The target is the [SSU ribosomal protein S18P]-alanine acetyltransferase from Methanothrix.

Target sequence: MERSSCGGDRRFRPVIRQFEIKDLPELMEIDREVGGGYSPELFMTFHEYHPQTMLVAEIDGKVVGVAIGFKPTPFEGRVFWLAVRQAYQGHGIGRSLLSAILRIFSRLGALSATLEVRIGNRRAQKLYASMGFVVDNVIPTYYSDGEAALIMRKVL

Starting minibinder: MKLDLEELKKKLEGKTKEEAKEILKEYFKEDFPEEVKKYENNIDELLEKLYKKYLEYIANSNLSEKEQKKAVMKVAPIFYYIKQVLKR

All structures and binding effects described here came from computation rather than experiment.

The first mutant changed the binder's L to F at position 55 and E to L at position 65. Next to the starting design, our initial baseline, it was predicted to bind worse. L55, in helix 4, had rested against target F70, and E65, in helix 5, against target I139 and I151. The mutant could not be placed reliably, so neither mutation could be singled out.

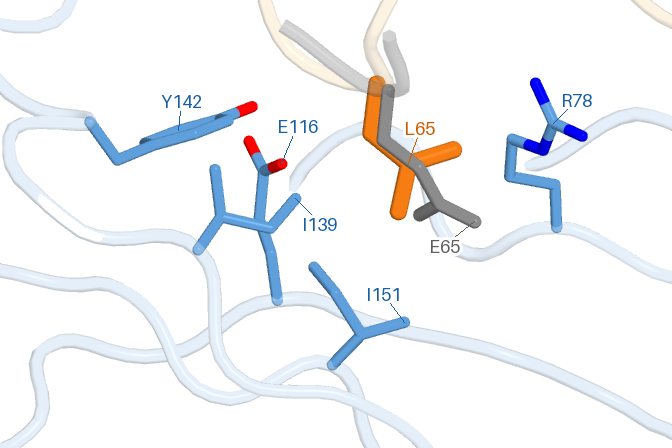
E to L at position 65, with the old side chain gray, the new one orange, and target R78, E116, I139, Y142 and I151 blue. These views use one predicted model apiece and draw its polar contacts as dashes; a bond that most other predictions lack is treated as absent in the text.

With A to Y at position 76, in helix 5, the design was predicted to be a much worse binder than the baseline. A76 had sat against target T45, hydrogen bonding to it through the backbone. The tyrosine version had no dependable binding mode, and I suspect so close an approach left no room for a ring.

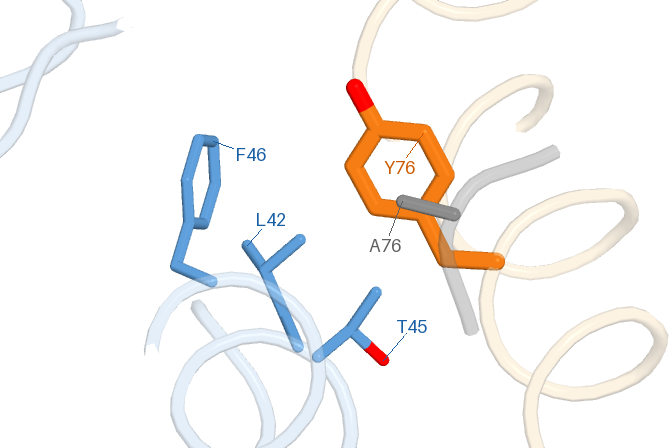
A to Y at position 76, beside target L42, T45 and F46.

My read on A to V at position 59 with K to Y at position 87 was a probable loss in predicted affinity. A59, in helix 4, had touched target P72, while K87, in helix 5, only grazed target E48. Valine may have crowded the proline, but the paired mutations and uncertain placement left that a guess.

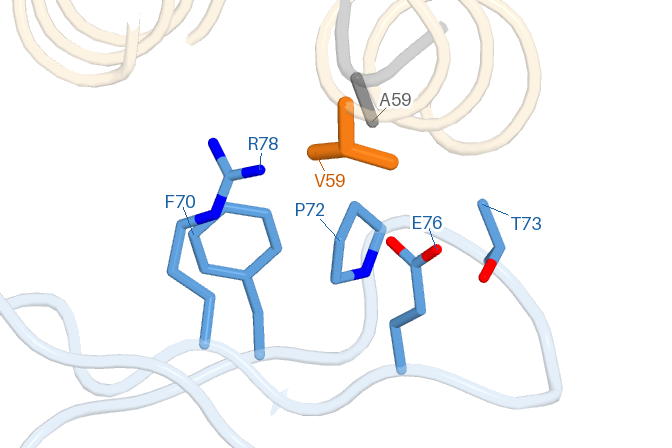
A to V at position 59, overlaid on the earlier design's pose, near target F70, P72, T73 and R78.

Changing Y to A at position 57, in helix 4, likely favored complex formation in the model, and this mutant became the baseline. Neither residue made lasting contact with the target, so the contacts did not explain the gain. Alanine suits a helix, and the effect may have arisen within the binder.

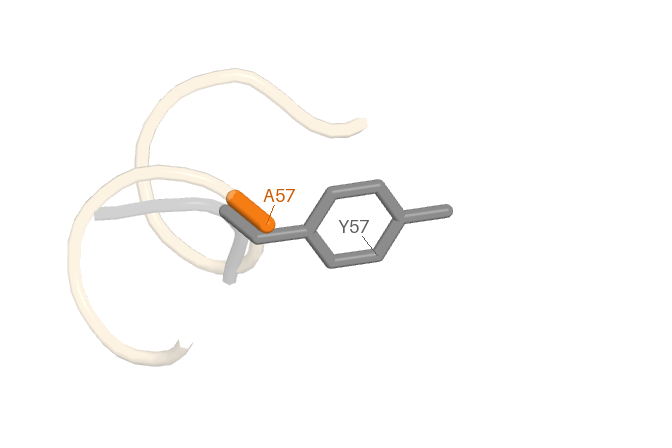
Y to A at position 57, with no target residue close enough to draw.

Next to that baseline, Y to F at position 80, in helix 5, was predicted to bind worse. The tyrosine had lain against target M44 and T45; phenylalanine kept both and also reached target E48. Nothing in those contacts accounted for the loss, and tyrosine stayed.

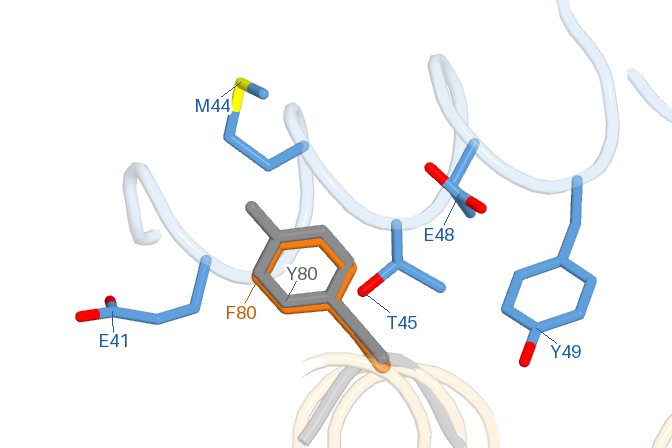
Y to F at position 80, among target E41, M44, T45, E48 and Y49.

Combining L to V at position 50 with E to W at position 65 gave a much better predicted binder, and both mutations entered the baseline. Position 50, in helix 4, had no persistent target contact with either residue. E65 had formed a salt bridge with target R78 and touched I139 and I151, but sat near the like charge of target E116. W65 spread across target R78, T114, I139, Y142 and I151.

A broad ring plausibly covered this partly hydrophobic surface better while removing the repulsion, although the valine's share was never separated out. Elsewhere, binder V72 moved from target F70 to F46 and F80, and binder M73 lost target F80.

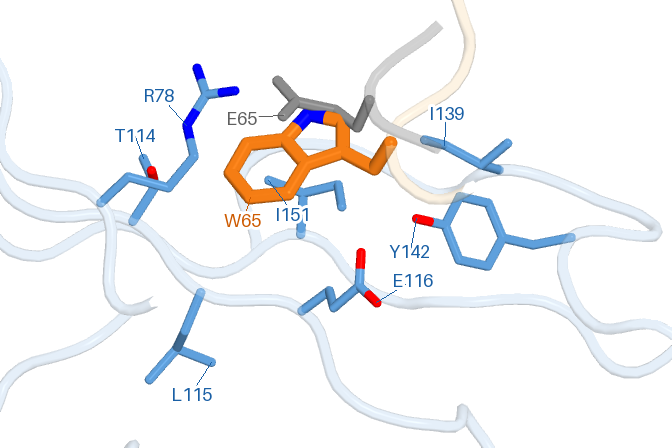
E to W at position 65, facing target R78, T114, E116, I139, Y142 and I151.

For L to Y at position 55 with K to Y at position 69, I read the prediction as a large loss in affinity. L55 had met target F70. K69, in helix 5, had hydrogen bonded to target Y38 and the backbone of target F80, while lying against that residue. No convincing complex emerged. Tyrosine may have been a poor substitute for a flexible, charged donor, though either mutation could have been responsible.

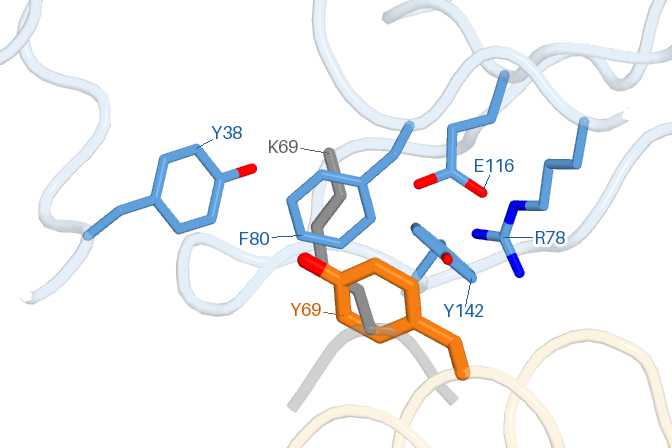
K to Y at position 69, near target Y38, R78, F80, E116 and Y142.

Changing the binder's E to I at position 48, in helix 4, was predicted to strongly disfavor complex formation. Both side chains leaned on target Y49, but binder Q68 lost its hydrogen bond to target R78, and binder A76 lost contact with target F46. The branched isoleucine may have shifted how the helices sat; the local contact offered no explanation.

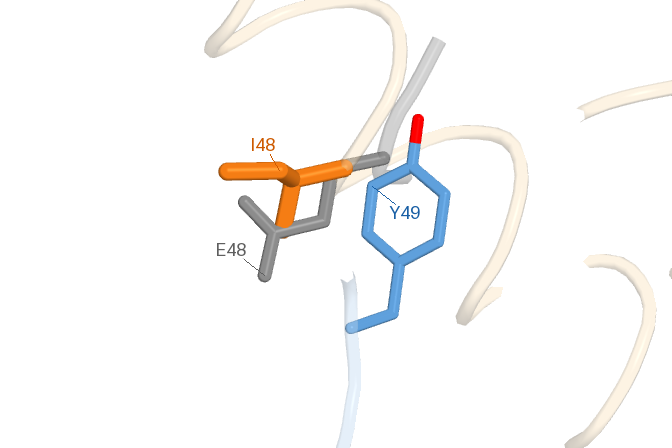
E to I at binder position 48, next to target Y49.

Compared with the baseline, Y to D at position 51 plus Y to A at position 80 bound far worse in the model. Y51, in helix 4, had nestled against target T45, Y49 and H50, hydrogen bonding to the histidine. Binder Y80 had covered target E41 and M44, with a backbone hydrogen bond to T45. The mutant found no settled position, perhaps because removing both rings stripped away too much packing surface.

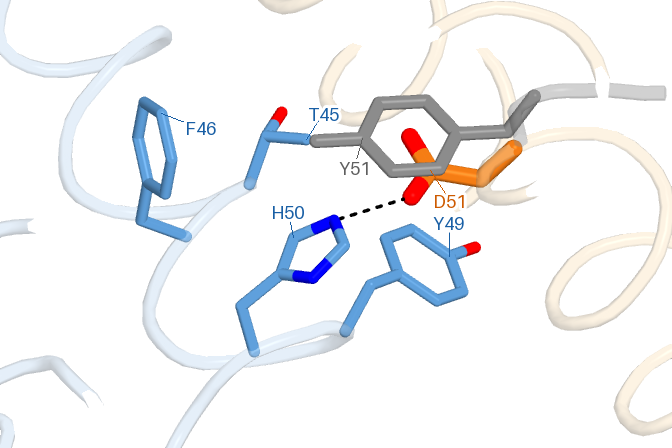
Y to D at position 51, near target T45, F46, Y49 and H50.

The mutant with K to D at position 83, in helix 5, was a far poorer predicted binder than the baseline. K83 had made a salt bridge with target E48. The new complex was too uncertain to inspect, but replacing an attraction with two neighboring negative charges seemed the natural explanation.

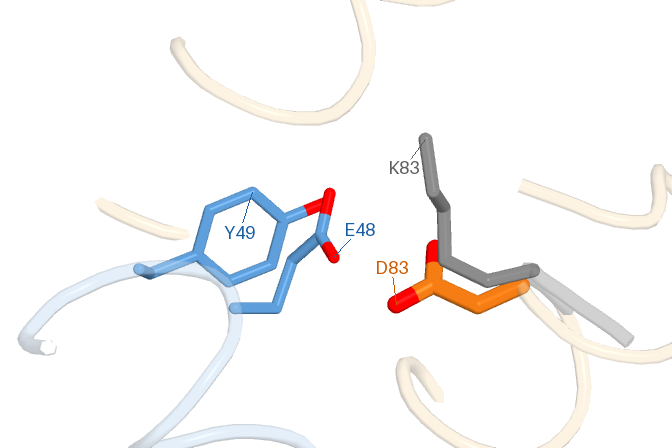
K to D at position 83, overlaid on the earlier design's pose, beside target E48 and Y49.

My reading of L to H at position 55 with Q to E at position 68 was a likely drop in computed affinity. Histidine kept leucine's contact with target F70, and in helix 5 the glutamine's hydrogen bond to target R78 became a salt bridge. However, binder K69 lost its bond to the backbone of target F80, and binder M73 traded target L42 for F80. The new charge pair perhaps failed to offset these shifts or a more polar neighbor for F70.

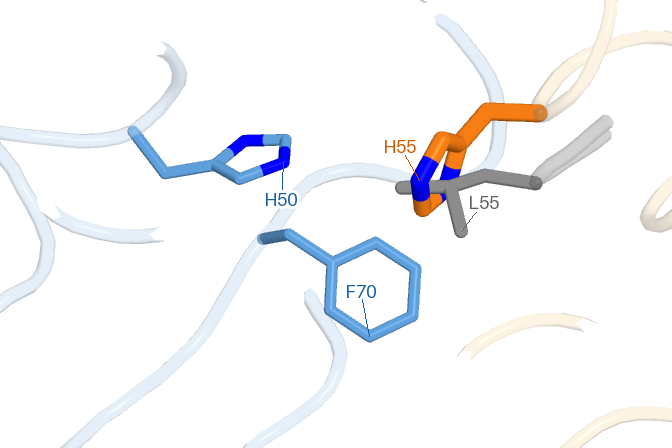
L to H at position 55, beside target H50 and F70.

Together, V to Y at position 72 and A to Q at position 76 were predicted to weigh heavily against complex formation. Position 72, in helix 5, switched from target F46 and F80 to F70 and R78. Q76 kept alanine's contacts with target L42, T45 and F46, including the backbone bond. Meanwhile, binder E48 lost target Y49, Y51 lost target T45, and Q68 lost its bond to target R78. The added bulk may have displaced the binder.

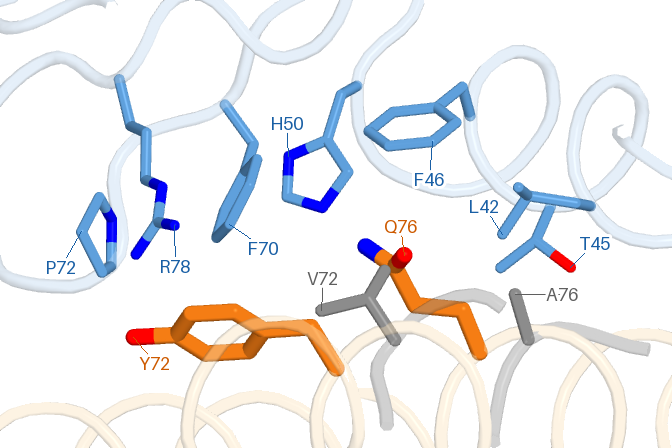
V to Y at position 72 and A to Q at position 76, among target L42, T45, F46, H50, F70, P72 and R78.

Against the baseline, Y to F at position 51 with M to E at position 73 was expected to bind much worse. F51 retained the packing on target T45, Y49 and H50 but lacked the hydrogen bond to H50. E73, in helix 5, kept methionine's neighbors, target Y38 and L42, putting a charge against a largely nonpolar surface. Either could have been costly, and the binder also lost the contact between its P77 and target L42.

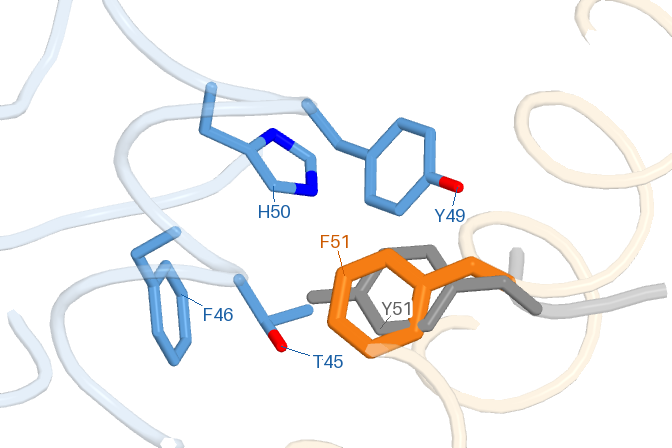
Y to F at position 51, against target T45, F46, Y49 and H50.

Pairing Y to N at position 51 with M to W at position 73 produced a much weaker predicted binder, with no trustworthy placement. Asparagine probably could not fill the tyrosine's space beside target Y49 and H50, and tryptophan may have been too bulky where methionine had fitted against target Y38 and L42. Their effects could not be separated.

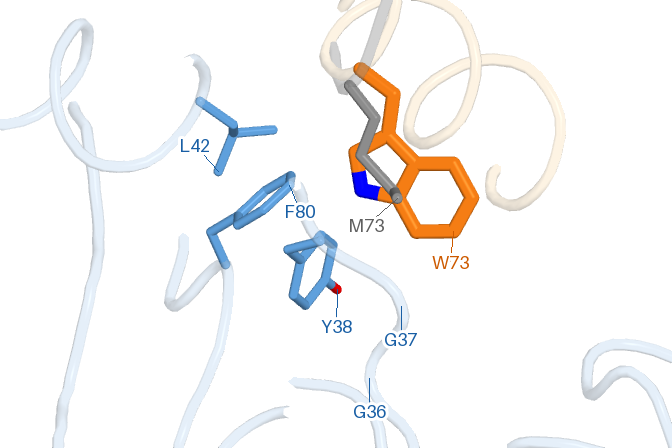
M to W at position 73, near target G36, G37, Y38, L42 and F80.

My take on P to L at position 77 with Y to F at position 80 was a probable gain in predicted affinity, and both joined the baseline. L77 kept proline's contacts with target E41 and L42. Binder F80 stayed on target E41 and M44, without the backbone bond to T45. Binder M73 regained target F80, V72 returned from target F46 to F70, and F79 reached target Y49, while Q68 lost its bond to target R78 and K69 its bond to the target backbone.

Since phenylalanine alone had hurt an earlier baseline, I suspect the leucine helped, perhaps by relieving a proline's distortion of helix 5. It was never tested alone, however.

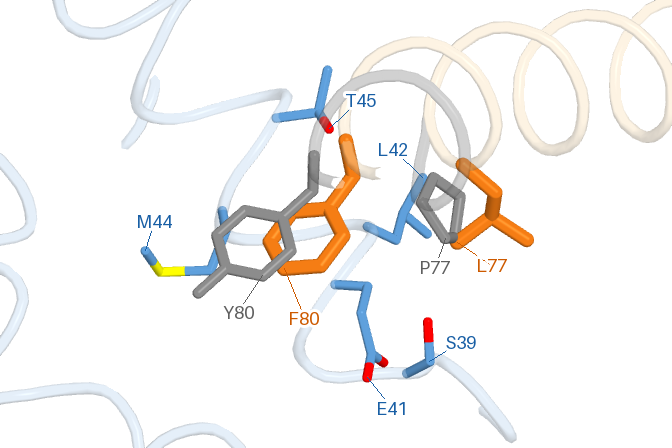
P to L at position 77 and Y to F at position 80, beside target S39, E41, L42, M44 and T45.

Changing N to Q at position 60, in helix 4, likely left complex formation about unaffected in the model, and was not kept. Asparagine had only brushed target T73 and glutamine made no lasting contact, as one might expect at the rim of an interface.

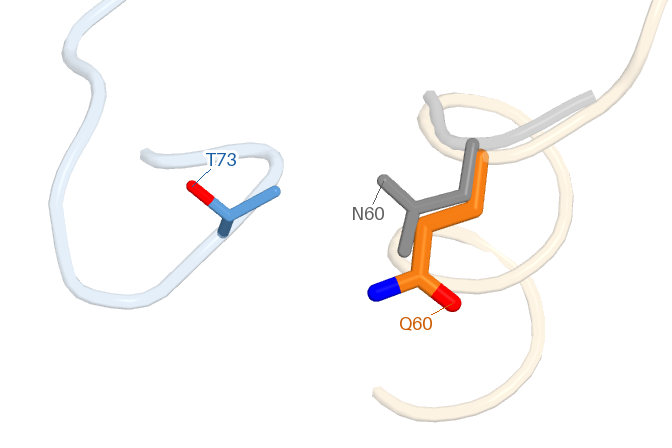
N to Q at position 60, near target T73.

Relative to the baseline, the binder with E to P at position 48 and Y to F at position 51 was predicted to bind far worse. Proline still touched target Y49, and phenylalanine kept its packing but again lacked the hydrogen bond to target H50. Binder L55 gained target H50, while L77 lost target L42. The missing hydroxyl, a proline disturbing helix 4, or both could have been responsible.

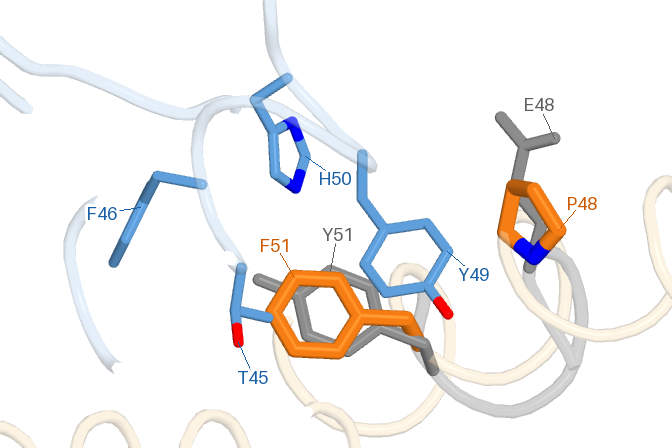
E to P at position 48 and Y to F at position 51, beside target T45, F46, Y49 and H50.

With K to Q at position 52 and A to V at position 76, the mutant was a much worse predicted binder than the baseline. K52, in helix 4, had skimmed target Y49 and H50, whereas glutamine hydrogen bonded to the backbone of target K71. V76 touched target L42 and T45 but lost alanine's backbone bond to T45, and binder Y51 also lost that threonine. Crowding at 76 would fit the earlier results, though the glutamine may have contributed.

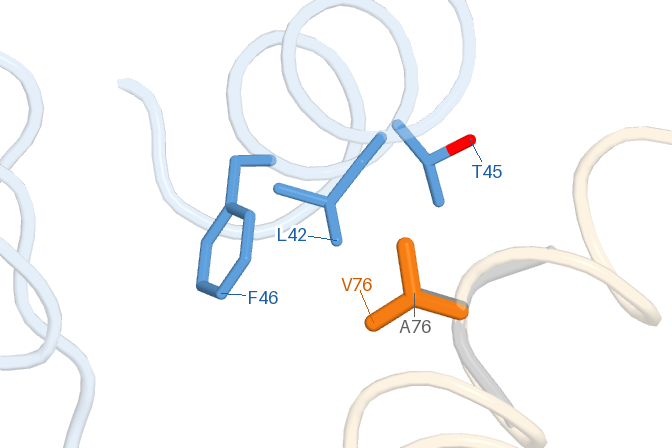
A to V at position 76, against target L42, T45 and F46.

The best design overall carried V50, A57, W65, L77 and F80. It was predicted to bind far better than the starting design, with a confidently modelled interface.

Final sequence: MKLDLEELKKKLEGKTKEEAKEILKEYFKEDFPEEVKKYENNIDELLEKVYKKYLEAIANSNLSWKEQKKAVMKVALIFFYIKQVLKR

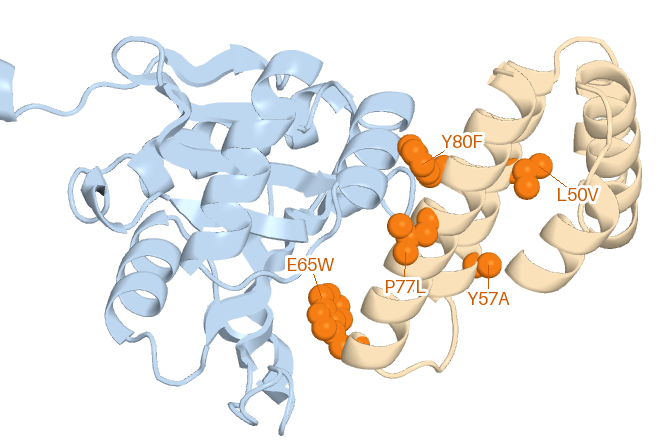
The final complex, with the target pale blue, the binder pale orange and side chains that differ from the start as orange spheres.

Taken together, the predictions favored an interface carried by binder helices 4 and 5. At 65 they favored a broad aromatic, tryptophan, covering target R78, T114, I139, Y142 and I151 and, in the final model, hydrogen bonding to E116. Lysines suited the nearby polar groups: K66 reached the backbone of target T141, K69 reached target Y38 and E116, and K83 paired with target E48. Position 51 appeared to need both tyrosine's ring and its hydroxyl for target Y49 and H50, although it was only mutated in pairs.

Moderate hydrophobic side chains suited the rest, with L55 and V72 on target F70, M73 on target Y38, L42 and F80, and L77 on target E41 and L42. Binder F79 met target Y49, and binder F80 covered target E41 and M44, though it improved the prediction only alongside L77. Alanine was preferred at 76, against target T45, and more tentatively at 59, against target P72.

The predictions argued most directly against bulk at 76, an acid at 83, and isoleucine in place of the binder's E48. Paired mutations also cautioned against rings at 55, 69 and 72, charge or bulk at 73, and proline at 48.